# Designing a minibinder against NirD

An arginine sits beside a tyrosine on a helix of NirD, the nitrite reductase small subunit from Alteromonadales. It brings positive charge to a site that also includes a largely nonpolar strand and a proline-leucine loop.

Target sequence: MNQQWNKICSTDDLVSNSGVCALIEGRQVAIFQLDQIDNNKIVATSNWDPIGQANVMYRGLLGSTKGTDYIASPLYKQRYNLDNGACIDDPLQSLKIHQVKVEQHEVFVKLAR

Starting 63-residue minibinder: MKYKIYTLEEGREKIKKTGNEFAAMRVILSETKKVSYIELSEEDVKKQEEIVKQNPELLKRFQ

Folding the sequences together gives this model.
């Protein structure tokens, strides 16, 4: 498998409880920091909202319900589970989730297929 | 997908000239590891404008 970890930014470049957007291998990727919501967890998703049909996910609202972290679309408020991408509000829809790791304060992303 | 990429100065100028915060979007480019702007499609611009219309607090730029 020829997928690679892409070094994207410092953790200092992330916005607390919000998203930034990166362009990785031609794809828009939203990177969220769940500062106080879930112990500074960092997650990466596609910026494409499959329900809203627009590259807007980085502007969404982060939250947690019943122990599940989610990102809510800024257009129509549907919530995507950040662990697996499944839409809580419409189980037939999902948001693509990418792999993230942090090493020495650097954020790396590996794109999902 | 290929995007038209602007420097920070070019992107800020495009936003200023159009008066539209969404005429260009700040992104981190993995190839350079630097912040740049990309041009948004007309459809993405419309959707970003819809978001701000629904959430006017975004116009105040809490940064």

All structures and outcomes here come from prediction rather than experiment.

At the start, the binder's first strand pairs with the target strand carrying Cys21 and Leu23, through the backbones of binder Ile28 and Ser30. The binder's second helix lies across target Asn55, Arg59, Pro74 and Leu75. Each round edits the working design, meaning the best so far, and is compared with it. Edits carry forward only when the prediction improves.

## Round 1

When it comes to Met1Phe, Ser30Asp, Glu50Asp and Ile51Phe, predicted binding gets much worse. The binder can no longer be placed reliably. Phenylalanine may crowd the patch around target Val56 and Pro74 where binder Ile51 sits, and aspartate cannot donate serine's side-chain hydrogen bond, but neither effect is isolated.

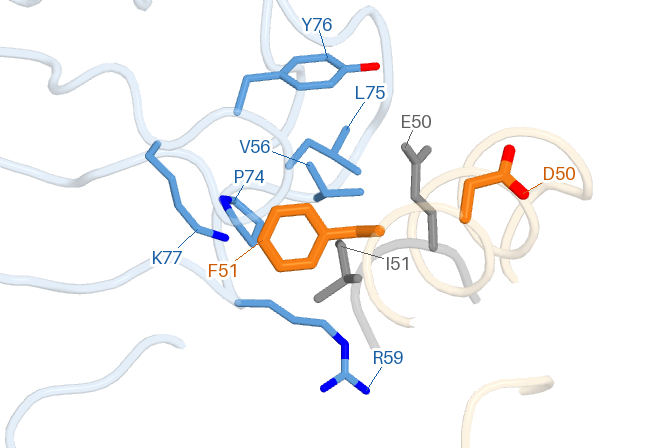
Ile51Phe and Glu50Asp are overlaid on the earlier pose, with old side chains gray, new ones orange, and target residues including Val56, Pro74 and Leu75 blue. These views use one predicted model apiece and draw its polar contacts as dashes; the discussion ignores those that don't recur across predictions.

## Round 2

The Ile28Leu, Ser30Thr, Glu50Ile and Gln54Arg edits seem to hurt modelled binding badly. No dependable pose emerges. The first two are chemically mild, yet both alter residues that pair with the target strand, where exact shape may matter.

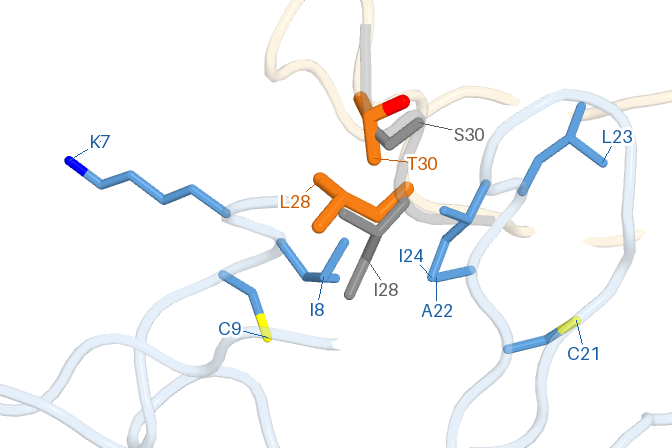
Ile28Leu and Ser30Thr appear beside target Ile8, Ala22, Leu23 and Ile24.

## Round 3

Once Met1Phe, Ser30Val, Ile38Leu and Asp44Asn are made, the predicted interaction is undermined. Binder Val30 keeps the backbone pairing with target Leu23 but lacks serine's additional hydrogen bond. Binder Asn44 holds the backbone of target Asn55 but releases its side chain. These losses may outweigh new packing on target Asn6 and Gln28.

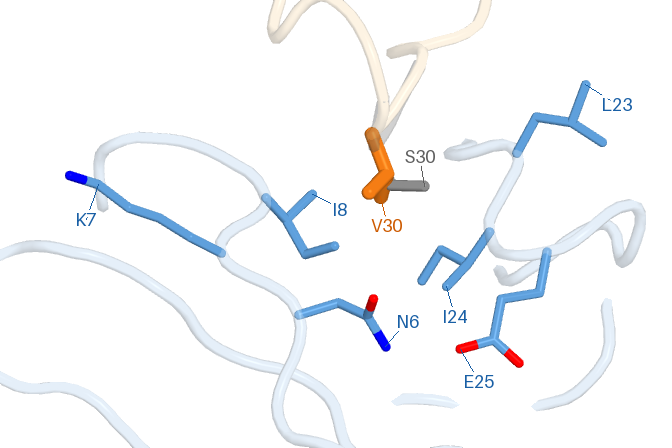
Ser30Val is shown with target Asn6, Leu23 and Ile24.

## Round 4

With Lys33Gly, predicted binding gets better, and the edit is kept. The lysine, on the binder's second strand, rests against target Lys7, whereas glycine only grazes target Ile8. Removing a contact plausibly helps here because it relieves repulsion between neighboring positive charges.

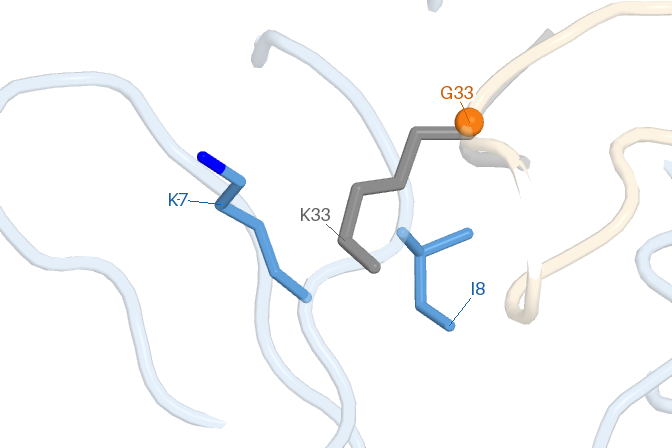
Lys33Gly appears near target Lys7 and Ile8.

## Round 5

The Met25Asp and Gln48Asn edits seem to help computed binding, and both join the working design. On the binder's first strand, Met25 lies against target Cys21 and Tyr58. Aspartate keeps the Tyr58 packing, adds a hydrogen bond to it and forms a salt bridge with target Arg59. On the second helix, the shorter Asn48 preserves glutamine's hydrogen bond to that arginine, while binder Lys47 trades a bond to target Tyr76 for one to the Gly52 backbone. Charge pairing is an attractive explanation, though the edits share the credit.

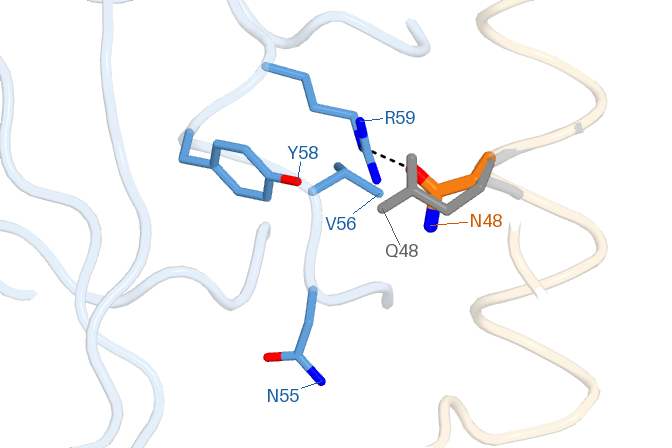
Gln48Asn is shown with target Asn55, Tyr58 and Arg59.

## Round 6

Once Asn48Ile is made, the modelled interaction is severely weakened. Isoleucine cannot replace the amide's hydrogen bond to target Arg59 and makes only glancing contact with it and Val56. This helix position appears to need a polar partner for the arginine.

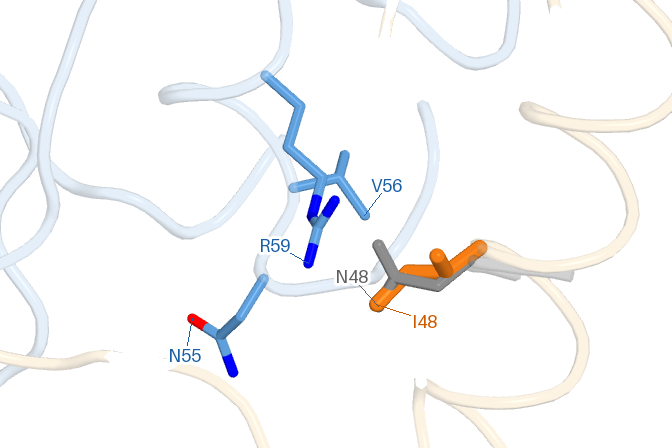
Asn48Ile appears beside target Asn55, Val56 and Arg59.

## Round 7

For Glu21Ile, Ala23Pro, Ala24Leu and Ser36Gln, predicted binding gets better, and all are carried forward. These positions lie in the binder's strands and the loop before the first, and none touches the target steadily before or after. Some packing on target Gln28 and Arg59 even disappears, so the contacts do not explain the gain. Proline might stiffen the loop.

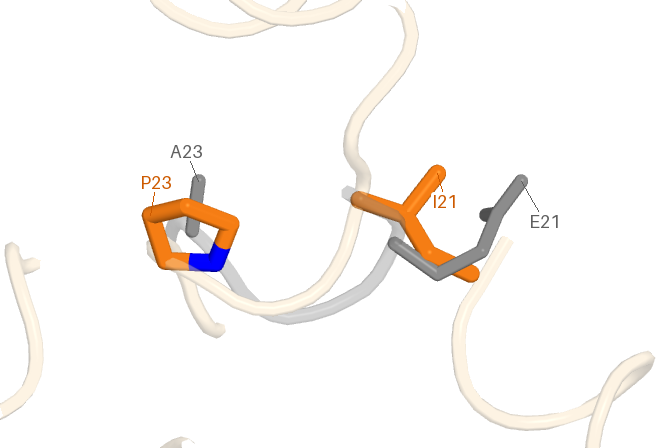
Glu21Ile and Ala23Pro are shown with no target residue close enough to draw.

## Round 8

Together, Tyr3Trp, Arg26Tyr, Gly33Tyr and Gln54Trp seem to hurt predicted binding greatly. The complex becomes too uncertain to read. Binder Tyr3, in a loop, normally leans on target Leu23 and hydrogen-bonds to Gln28. Tryptophan lacks its hydroxyl, although any of the new rings could be responsible.

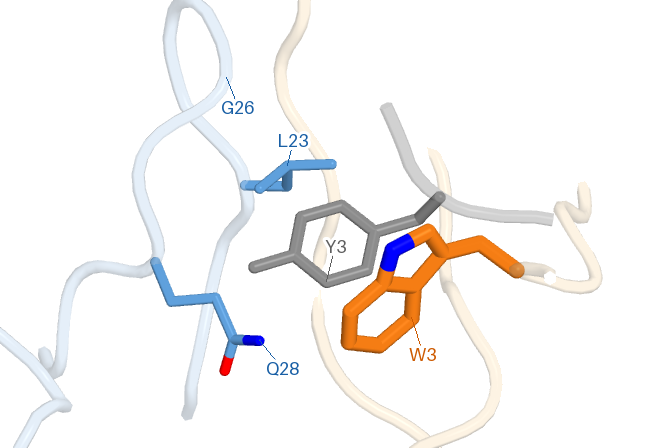
Tyr3Trp appears near target Leu23, Gly26 and Gln28.

## Round 9

Once Ile28Val is made, the computed interaction is weakened. Valine preserves the strand pairing and the packing against target Ile8 and Ala22, but no longer reaches Cys9. Isoleucine's extra carbon probably fills useful nonpolar space.

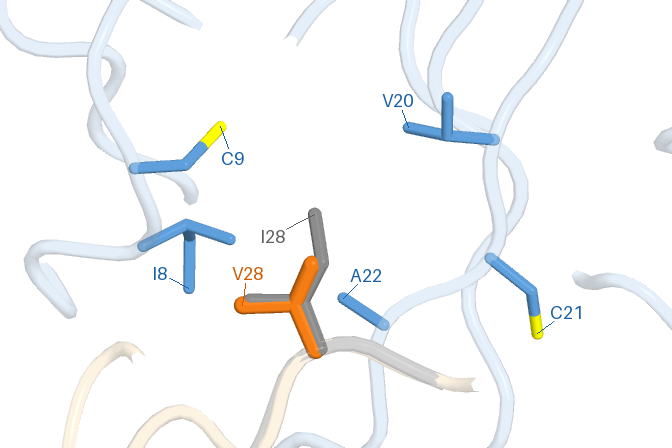
Ile28Val is shown among target Ile8, Cys9 and Ala22.

## Round 10

When it comes to Asp44His, predicted binding gets far worse. Aspartate on the binder's second helix hydrogen-bonds to both the backbone and side chain of target Asn55, whereas histidine bonds only to the backbone. Binder Asn48 also loses its bond to target Arg59, suggesting that the ring disturbs how the helix sits.

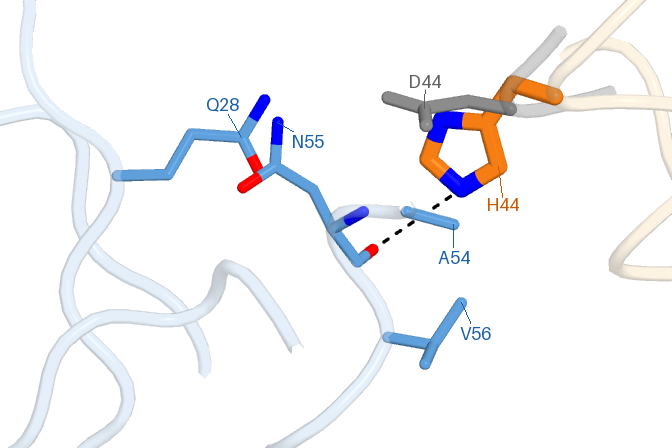
Asp44His appears beside target Gln28, Ala54 and Asn55.

## Round 11

The Ser30Leu edit seems to hurt modelled binding severely, leaving no trustworthy pose. Just past the binder's first strand, serine offers its hydroxyl to the backbone of target Leu23. Leucine removes that group and adds bulk, either of which could unsettle the strand pairing.

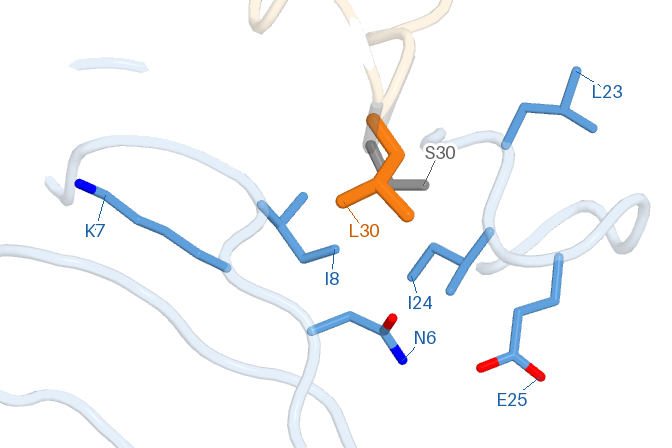
Ser30Leu is shown with target Ile8, Leu23 and Ile24.

## Round 12

Once Asp25Gly, Val27Glu, Gly33Ala and Gln54Val are made, the predicted interaction is badly undermined. The binder's placement is uncertain. Glycine removes the carboxylate serving target Tyr58 and Arg59, and glutamate puts a charge where valine covers target Cys21. Both are plausible costs.

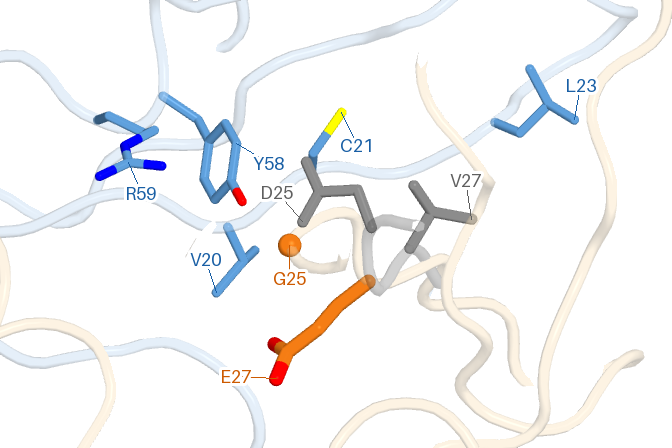
Asp25Gly and Val27Glu appear near target Cys21, Tyr58 and Arg59.

## Round 13

With Ser30Ala, Ile38Val, Asp44Gln and Glu50Val, computed binding gets much worse. Binder Ala30 keeps the strand pairing without the hydroxyl's bond, Gln44 loses the bond to the side chain of target Asn55, and Val50 leaves target Leu75. The link from binder Asn48 to target Arg59 also goes. New hydrogen bonds elsewhere apparently cannot compensate.

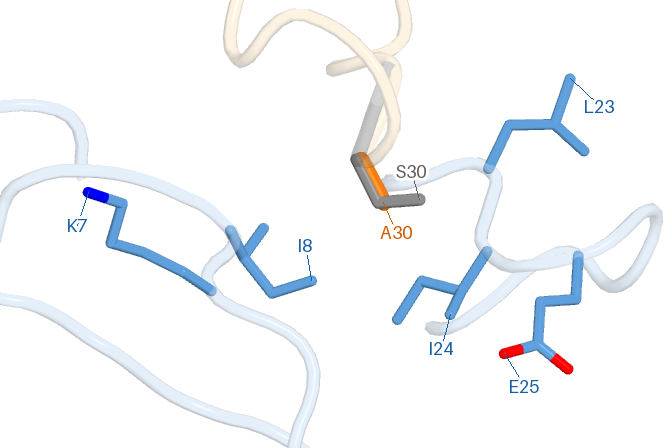
Ser30Ala is shown beside target Leu23 and Ile24.

## Round 14

The Arg26His and Asn48Gln edits seem to hurt predicted binding. Binder position 26 stays at the fringe of the interface, while Gln48 keeps the hydrogen bond to target Arg59 and adds packing. The contacts offer no clear reason. A preference for the shorter amide would fit round 5, but neither round isolates it.

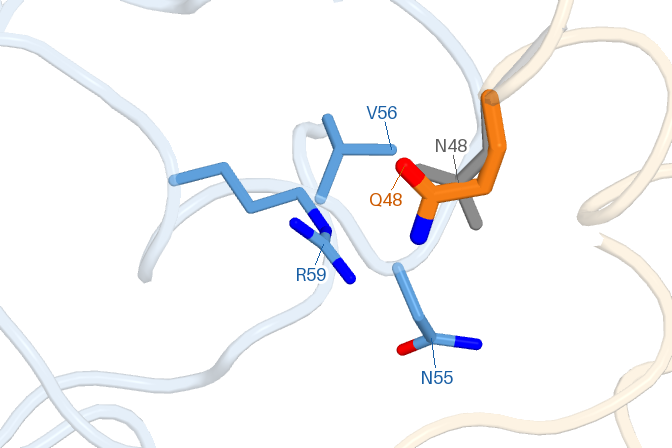
Asn48Gln appears with target Asn55, Val56 and Arg59.

## Round 15

Once Ile51Tyr and Arg61Lys are made, the modelled interaction is greatly weakened. Tyrosine bonds to the backbone of target Arg59 but gives up isoleucine's nonpolar contact with Val56 and Leu75. On the binder's third helix, lysine loses arginine's hydrogen bonds to target Ser18 and the Arg59 backbone, perhaps because its amine cannot span both. Either edit could account for the drop.

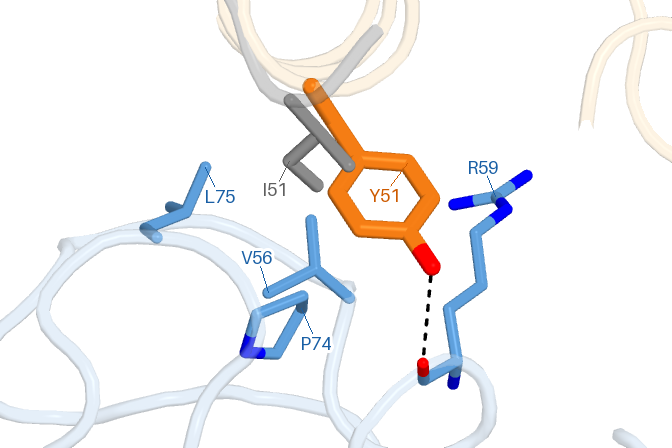
Ile51Tyr is shown among target Val56, Arg59, Pro74 and Leu75.

## Round 16

For Ser30Leu, Gly33Ile, Lys47Tyr and Ile51Pro, predicted binding gets far worse, and no reliable complex forms. Ser30Leu does this alone in round 11. Proline may additionally distort the binder's second helix, since it lacks the backbone hydrogen that helical bonding uses.

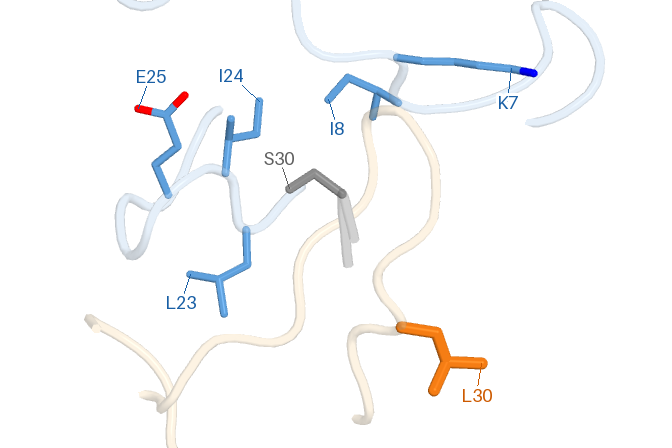
Ser30Leu is overlaid on the earlier pose near target Leu23 and Ile24.

## Round 17

The Asp25Ile, Ser30Asn, Asp44Glu and Lys47Met edits seem to hurt computed binding sharply. Isoleucine forfeits the hydrogen bond to target Tyr58 and the salt bridge with Arg59. Methionine retains target Ala54 but loses Gly52 and Leu75. Binder Asn30 and Glu44 find new partners in target Asn6 and Gln28, respectively, yet each drops a bond to the target backbone. The blame cannot be divided among them.

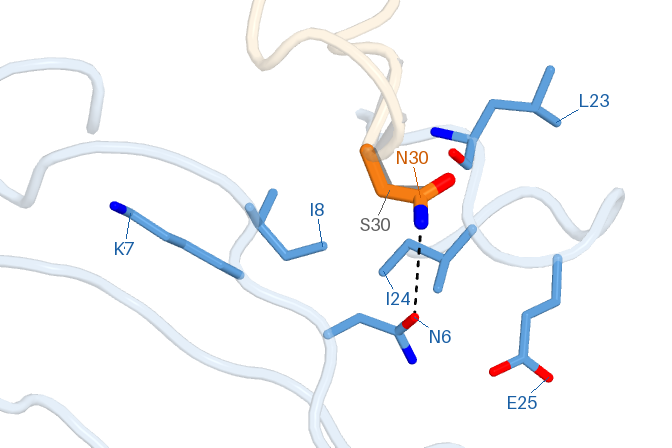
Ser30Asn appears beside target Asn6, Leu23 and Ile24.

## Round 18

Once Ile51Leu and Gln54Met are made, the predicted interaction is weakened. Leucine touches the same target residues as isoleucine, and binder Met54 settles against target Leu75 as binder Glu50 leaves it. The contacts alone do not explain the decline, though leucine's different branching may fit less snugly.

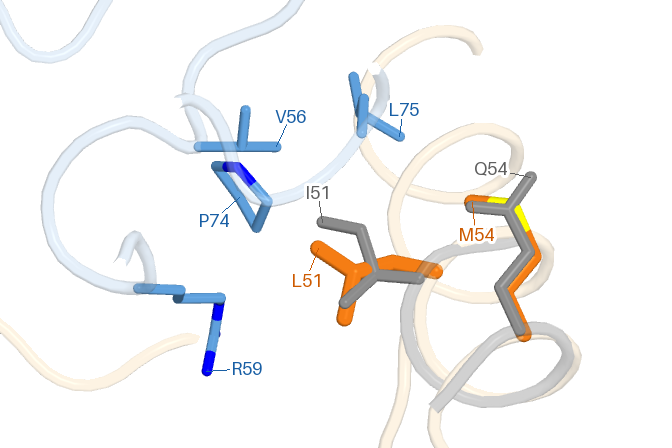
Ile51Leu and Gln54Met are shown with target Val56, Pro74 and Leu75.

## Round 19

When it comes to Asn48Glu, Glu50Phe, Gln54Tyr and Asn55Glu on the binder, predicted binding gets much worse. Glutamates near target Arg59 and Lys77 look complementary, but no credible pose remains to show whether they or the new rings near target Leu75 cause the trouble.

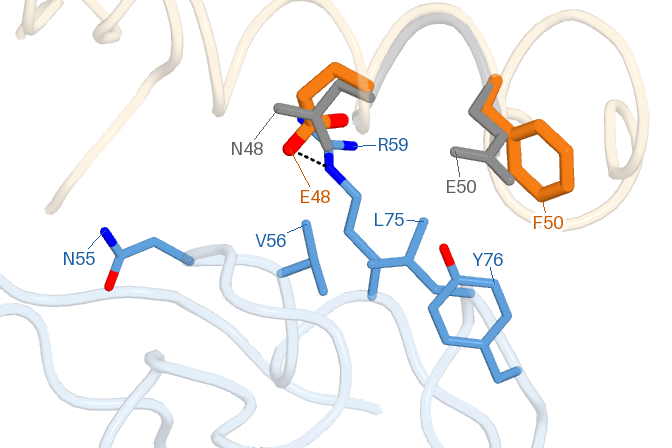
Asn48Glu and Glu50Phe appear near target Arg59, Leu75 and Tyr76.

## The final design

The best design is the one from round 7, and it is predicted to bind far better than the start. It carries Glu21Ile, Ala23Pro, Ala24Leu, Met25Asp, Lys33Gly, Ser36Gln and Gln48Asn.

Final sequence: MKYKIYTLEEGREKIKKTGNIFPLDRVILSETGKVQYIELSEEDVKKNEEIVKQNPELLKRFQ

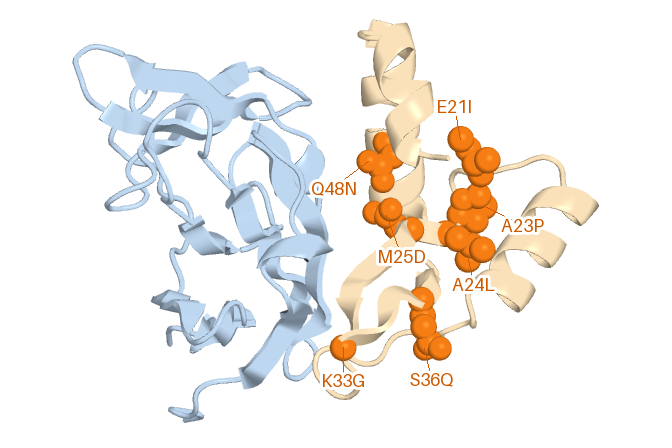
The final complex shows the target in pale blue, the binder in pale orange, and side chains that differ from the start as orange spheres.

## What this target wants

The predictions favor a binder strand paired with target Cys21 and Leu23, with nonpolar side chains at binder positions 27 to 29 and Tyr3 alongside. Isoleucine at 28 reaches target Cys9 where valine falls short. At 30 they favor serine, small and able to bond to the target backbone. Every variant replacing it fares worse, although only leucine is tested alone.

Around the target helix, they favor short polar side chains: binder Asp25 for target Tyr58 and Arg59, binder Asp44 for target Asn55, and binder Asn48 for target Arg59. Binder Ile51 covers the nonpolar patch of target Val56, Pro74 and Leu75, helped at Leu75 by binder Lys47 and Glu50. Binder Arg61 and Phe62 further enclose target Arg59.

Glycine is favored over lysine at binder position 33, next to target Lys7. The clearest things to avoid, judging from single edits, are leucine at 30, histidine at 44 and isoleucine at 48, each of which replaces a compact hydrogen-bonding group with a bulkier one at a large predicted cost.